# Minibinder mutations at the surface of GloC

The target was the bacterial hydroxyacylglutathione hydrolase GloC.

Target sequence: MPVLVKGVVVSPFQSNCYLVVCPTTREAIVVDPGDEAPRILEMIDAHGVTVKAIVATHGHLDHVLAVSPLKAATGAPFLMPEGDWELAAHAHEMAGFYGWQADPVPSPDAFLHEGDTVAVGALTLSVLSVPGHTPDHIALYLSEPPGHLFCGDVLFAGSVGRTDLPGGDWATLQRSLQRLMALPDETIVYPGHGPKTTIGRERMTNPFLAR

Starting binder sequence: SEAERLERRRREEAAEVYEIVRKVVAEAKAKGREPDVEFAVQDMLERLLPDPLAPEELRRLVDEYSRRIRAELQ

This is the structural model for those sequences.
Amino acid sequence: MPVLVKGVVVSPFQSNCYLVVCPTTREAIVVDPGDEAPRILEMIDAHGVTVKAIVATHGHLDHVLAVSPLKAATGAPFLMPEGDWELAAHAHEMAGFYGWQADPVPSPDAFLHEGDTVAVGALTLSVLSVPGHTPDHIALYLSEPPGHLFCGDVLFAGSVGRTDLPGGDWATLQRSLQRLMALPDETIVYPGHGPKTTIGRERMTNPFLAR
Amino acid sequence: SEAERLERRRREEAAEVYEIVRKVVAEAKAKGREPDVEFAVQDMLERLLPDPLAPEELRRLVDEYSRRIRAELQ
């Protein structure tokens, strides 16, 4: 059965927050709730879904700052990659440098590792380790045709994640990108910023990947 | 020329980042908070620009944008 994916662009960083829905069960997860919890909750309410998990692909502030208020509103557990928790734990302090007031990101209810799965009703997303932008960045992959990849800040339409922030590493990101390029061409890519794309398009045209 | 188009686009991208940072700082100050303007400018330039800046150019833009923001929002 098809998955329903909805997105909202939040924060001055213009990060994508995704709602991933199993239409059959009306269960959902929220991916990368970066800011503006009221707007994210409006999206949830508009689709009449039960949120079963809040997942962060990585620990940068623009993907995690709404976790606390969303967890309070939905009761859903918070999941993220273990090696990125140090970044997320300090996200509210980073927001403080901008003069924002933000709740601390709560400790995750569980950590996600390579090979773990996240259920969305009758659907199952696989956790892929894709470090390089951050030390323990993950992606969520649903193989249900055409394929759906939630890759945070690893791959963008026409670009890739930067690696010059603390914890970044270009050689590591290159290996992660090559792993993602092995996915089927039709796989829809839902990046942390900017428009969606496909693996096939990026393999052919992305300047950081095409040779 | 393509070189002239690229340089113009880079200037436009940096100017877009400036306006985002200025708005963020202005909102924080309106709420009685004191953002770290240099940090905010540098962090947003590093995060929002599609291509990384050379270190000297980054330092120059951080200095320029921080001075402009402080002058505007006194």

All structures and binding outcomes here were predicted computationally, and none was measured.

## The contacts at target Tyr98 and Gly99

With tryptophan in place of the binder's Asp43, predicted affinity was lower. The aspartate, in helix 2, had hydrogen-bonded to the target's Tyr98 and rested against it. The mutant could not be placed reliably on the target, possibly because a bulky indole cannot reproduce that short polar link.

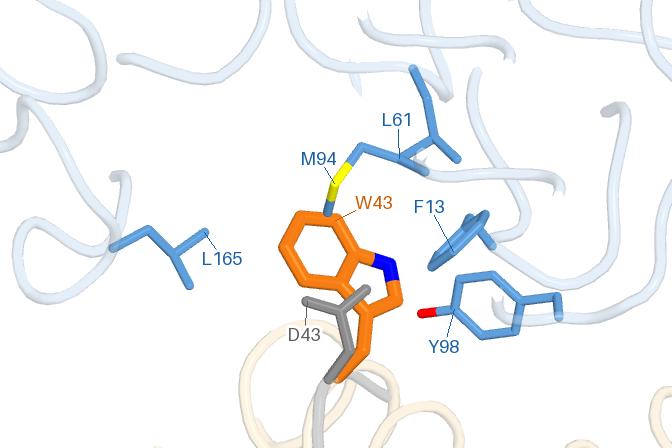
Tryptophan in place of binder Asp43, overlaid on the parent's pose near target Phe13, Tyr98 and Leu165, with the old side chain gray, the new one orange and target residues blue. Dashes in these pictures mark polar contacts in a single prediction; a bond that most other predictions lack is treated as absent in the text.

Tyrosine in place of Asp43 was also predicted to be deleterious, and its pose was uncertain. Tyrosine can hydrogen-bond, but its hydroxyl lies much farther from the backbone, probably too far out to serve target Tyr98.

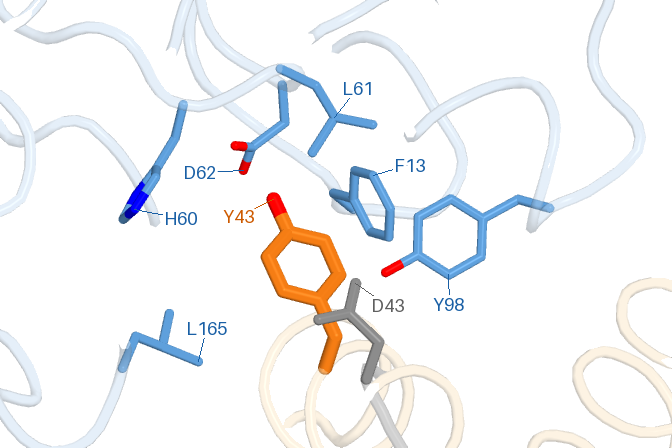
Tyrosine in place of binder Asp43, with target Phe13, Leu61 and Tyr98.

A mutant with glutamate in place of Ala28 was predicted to bind worse. This helix 1 alanine had lain against the target's Gly99, an approach that may leave little room for a longer, charged side chain. No dependable pose emerged to confirm this.

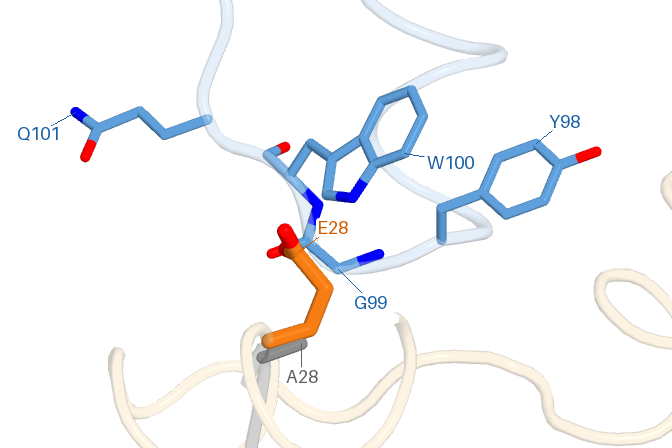
Glutamate in place of binder Ala28, overlaid on the parent's pose beside target Gly99 and Trp100.

## The surface around target Pro12, Phe13 and Tyr98

Leucine in place of Ala26, phenylalanine in place of Met44 and glutamine in place of Pro52 together gave higher predicted affinity, and this mutant became the parent sequence. Met44, in helix 2, had touched the target's Phe13 and Tyr98. Phenylalanine kept both and added Pro12 and Trp100, although binder Val24 lost its contact with Tyr98. Position 26 had no consistent contact before or after, and loop position 52 only grazed target Asp164 in either form. An aromatic ring among nonpolar rings is a plausible source of the gain, but the three mutations were not separated.

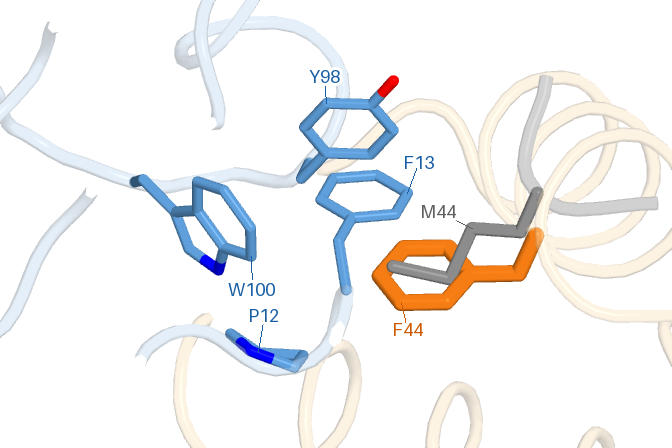
Phenylalanine in place of binder Met44, with target Pro12, Phe13, Tyr98 and Trp100.

Predicted affinity was much lower with glutamine in place of Asp43, and the binding mode became uncertain. Glutamine is polar but longer and uncharged, so the hydrogen bond to target Tyr98 may depend on aspartate's particular reach and charge.

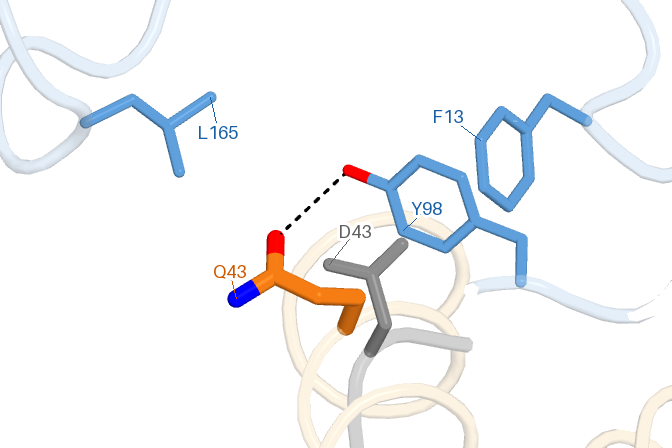
Glutamine in place of binder Asp43, with target Phe13, Tyr98 and Leu165.

Combining phenylalanine in place of Arg33, alanine in place of Phe44 and isoleucine in place of Leu48 gave what was expected to be a far weaker binder, with no settled pose. Arg33, in a loop, had touched target Gly99 and hydrogen-bonded to Gln101, a bond phenylalanine's side chain cannot make. Alanine removed the ring at position 44, while Leu48 had contacted target Phe13. This mutant alone could not apportion the loss.

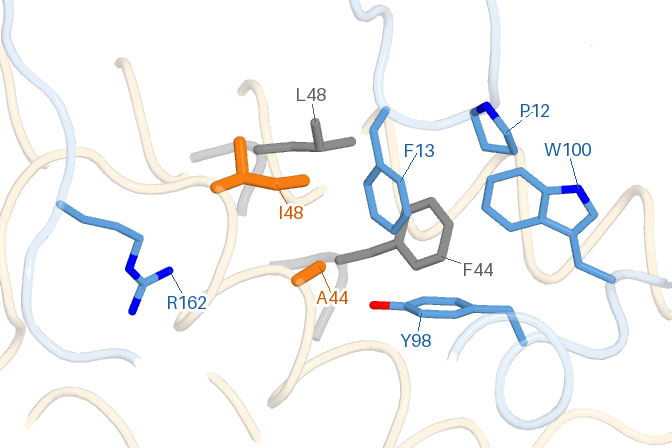
Alanine in place of binder Phe44 and isoleucine in place of Leu48, with target Pro12, Phe13, Tyr98 and Trp100.

## The two helices and their connecting loop

Proline in place of Ala28 was predicted to be strongly deleterious, and no reliable complex was obtained. Proline lacks the backbone hydrogen that a helix uses, so it may have distorted helix 1 where it met target Gly99.

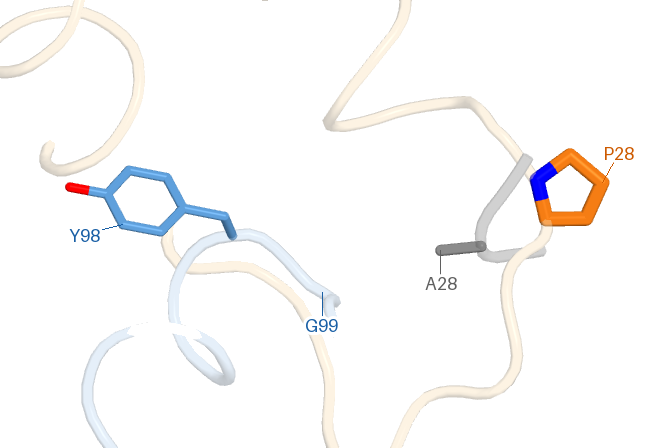
Proline in place of binder Ala28, with target Tyr98 and Gly99.

With glutamate in place of Arg47, the binder was predicted to bind much worse. In the parent sequence this helix 2 arginine lay against target Phe13. Its long, positively charged side chain may suit an aromatic neighbor better than a shorter acid does, though the mutant's pose was too uncertain to tell.

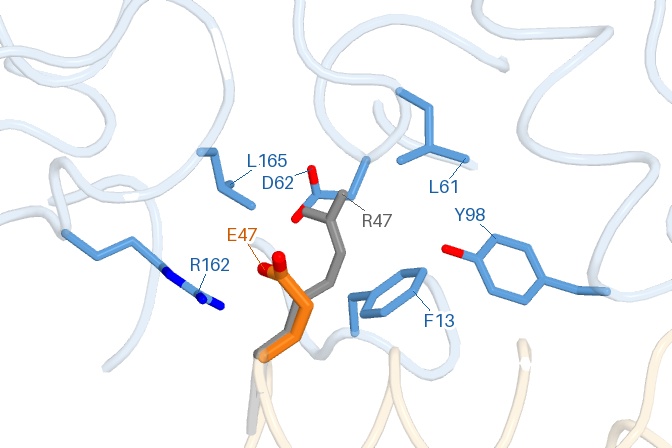
Glutamate in place of binder Arg47, overlaid on the parent's pose near target Phe13, Asp62 and Leu165.

Methionine in place of Ile20, histidine in place of Arg33 and valine in place of Phe39 were jointly predicted to be highly deleterious. Ile20 had touched target Pro12, Arg33 had reached Gly99 and Gln101, and Phe39 had covered Met94, Phe97 and Tyr98. Shortening the latter two side chains could have cost both polar and nonpolar contacts, but without a trustworthy pose or single mutants the cause remained open.

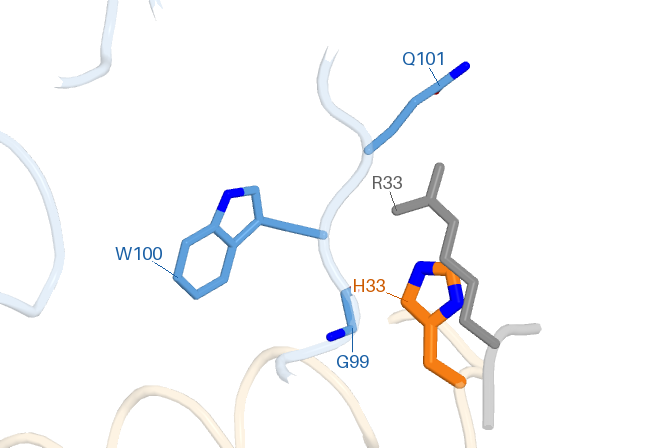
Histidine in place of binder Arg33, with target Gly99, Trp100 and Gln101.

For leucine in place of Val24, predicted affinity was far lower. The helix 1 valine had nestled against target Pro12 and Trp100. The mutant had no well-defined pose, suggesting a fit too close for even one extra carbon and different branching.

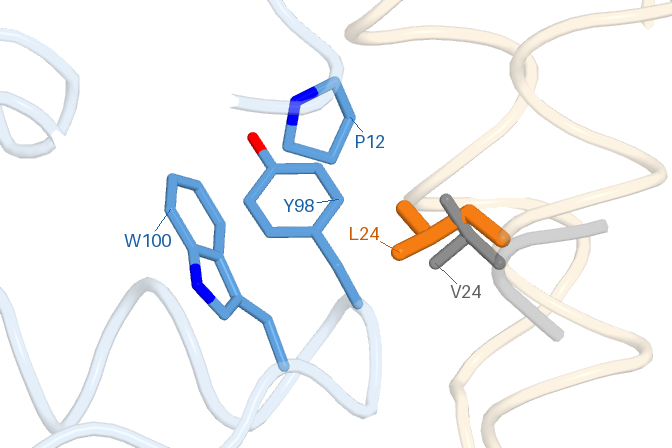
Leucine in place of binder Val24, with target Pro12, Tyr98 and Trp100.

## Helix 2 near target Phe13 and Arg162

Isoleucine in place of Leu48, this time alone, was predicted to be beneficial and was carried forward. Both residues contacted target Phe13, so the contacts did not explain the gain. The result did suggest that the earlier triple mutant containing Ile48 had suffered from its mutations at positions 33, 44 or both.

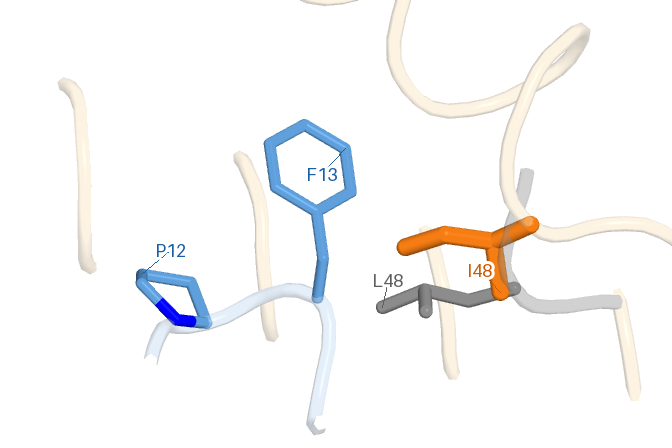
Isoleucine in place of binder Leu48, with target Pro12 and Phe13.

Valine in place of Glu46 was expected to give a much stronger binder, and it joined the parent sequence. The hydrogen bond from this position's backbone to target Arg162 persisted, and valine added a contact with target Leu165. That nonpolar pairing probably helped. So might removing an acid that, in the starting design, had sat near the target's similarly charged Asp164.

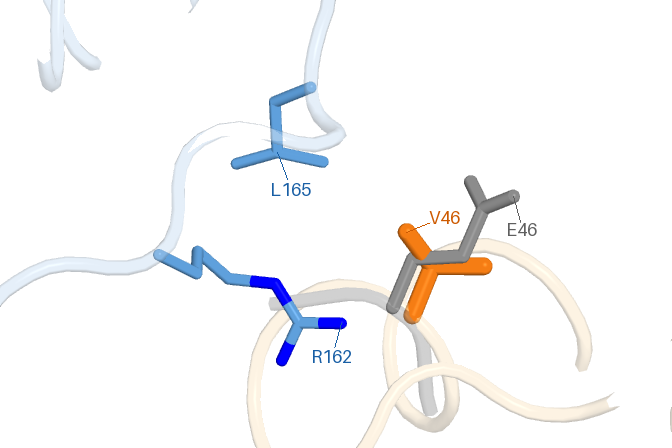
Valine in place of binder Glu46, with target Arg162 and Leu165.

## The polar contacts and the aromatic cluster

A mutant carrying lysine in place of Arg33, glutamate in place of Asp43 and glutamine in place of Leu49 was predicted to bind far worse and could not be positioned with confidence. Arg33 had hydrogen-bonded to target Gln101 and the Gly99 backbone, Asp43 to Tyr98, and the backbone of loop residue Leu49 to Arg162. Both charges were preserved, hinting that side-chain geometry mattered, although Gln49 could also have been responsible.

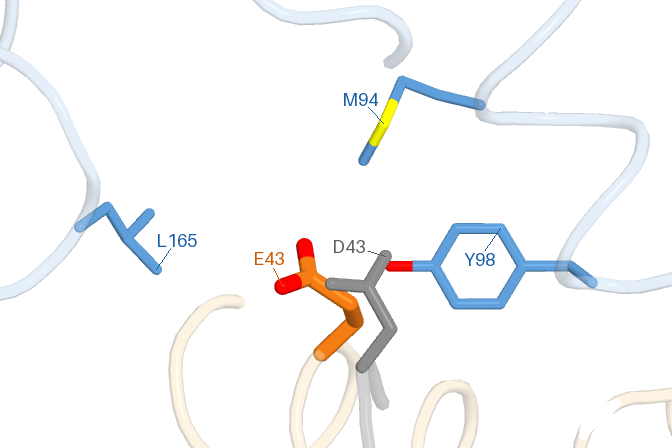
Glutamate in place of binder Asp43, with target Met94, Tyr98 and Leu165.

Tryptophan in place of Phe44 gave much lower predicted affinity and an unresolved pose. Phenylalanine had fitted among target Pro12, Phe13, Tyr98 and Trp100, where the larger double ring may have been crowded.

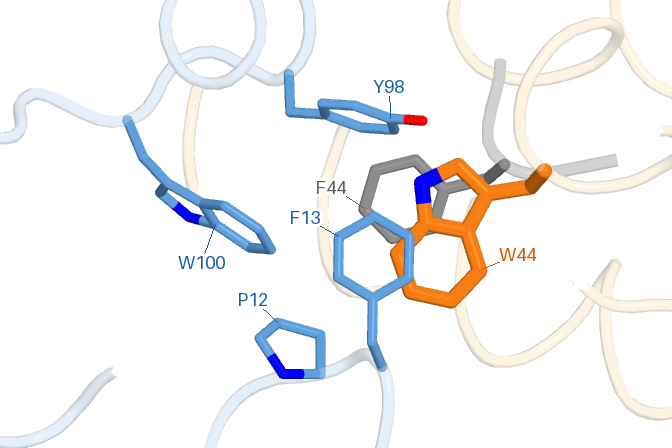
Tryptophan in place of binder Phe44, with target Pro12, Phe13, Tyr98 and Trp100.

Leucine in place of Phe44 was likewise expected to be a far weaker binder, again without a firm pose. Its smaller, branched side chain perhaps could not span the same target residues, so hydrophobicity alone seemed insufficient.

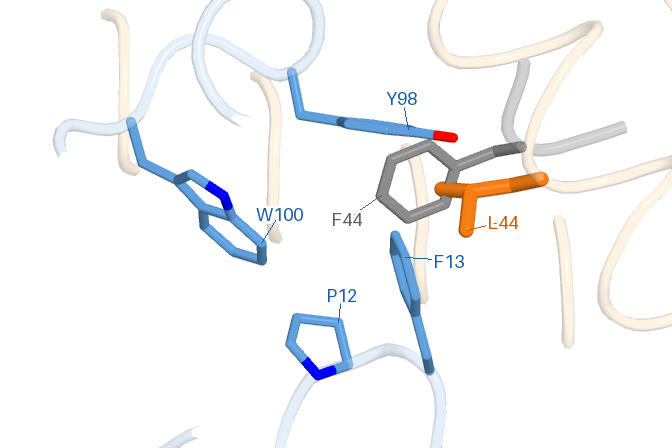
Leucine in place of binder Phe44, with target Pro12, Phe13, Tyr98 and Trp100.

With lysine in place of Pro35, tryptophan in place of Phe44 and arginine in place of Gln52, predicted affinity was far lower and the pose doubtful. Pro35, in a loop, had rested on target Tyr98, and Gln52 by then lay against Asp164. Arginine might complement that acid, but Trp44 alone had already caused a large predicted loss, so neither accompanying mutation could be judged.

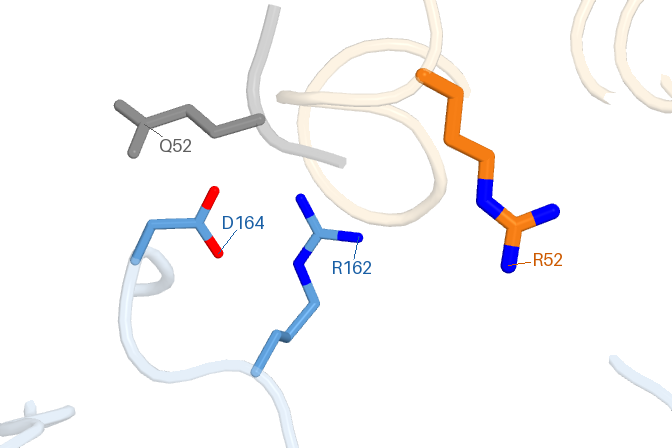
Arginine in place of binder Gln52, overlaid on the parent's pose near target Arg162 and Asp164.

## What the predictions favor against GloC

The best design was the mutant that introduced Val46, which also retained Leu26, Phe44, Ile48 and Gln52. It had a confidently modelled interface and was predicted to bind far better than the starting binder.

Final binder sequence: SEAERLERRRREEAAEVYEIVRKVVLEAKAKGREPDVEFAVQDFLVRILPDQLAPEELRRLVDEYSRRIRAELQ

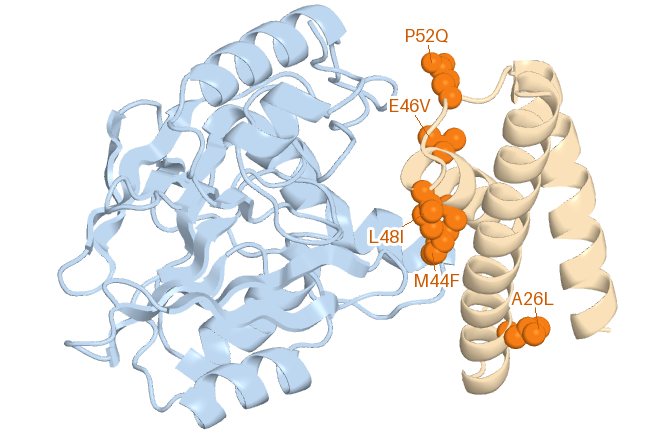
The final complex, with the target pale blue, the binder pale orange and side chains differing from the start as orange spheres.

The predictions favored closely fitted nonpolar side chains over the target's Pro12, Phe13, Tyr98 and Trp100: phenylalanine at binder position 44, valine at 24 and isoleucine at 48. They also favored alanine at 28 against target Gly99, aspartate at 43 to hydrogen-bond with Tyr98, arginine at 47 against Phe13, and nonpolar valine at 46 beside Leu165.

Binder Arg33 and Phe39 made several contacts and seem worth keeping, although they were changed only in combinations. Hydrogen bonds from the binder's backbone, at Asp36 to target Phe97 and at Val46 and Leu49 to target Arg162, also supported the modelled interface.

The predictions argued against longer or bulkier residues at binder positions 24 and 43, glutamate or proline at 28, glutamate at 46 or 47, and tryptophan or leucine at 44. Even chemically similar replacements were often costly, suggesting that this surface selects for side-chain shape as well as chemical class.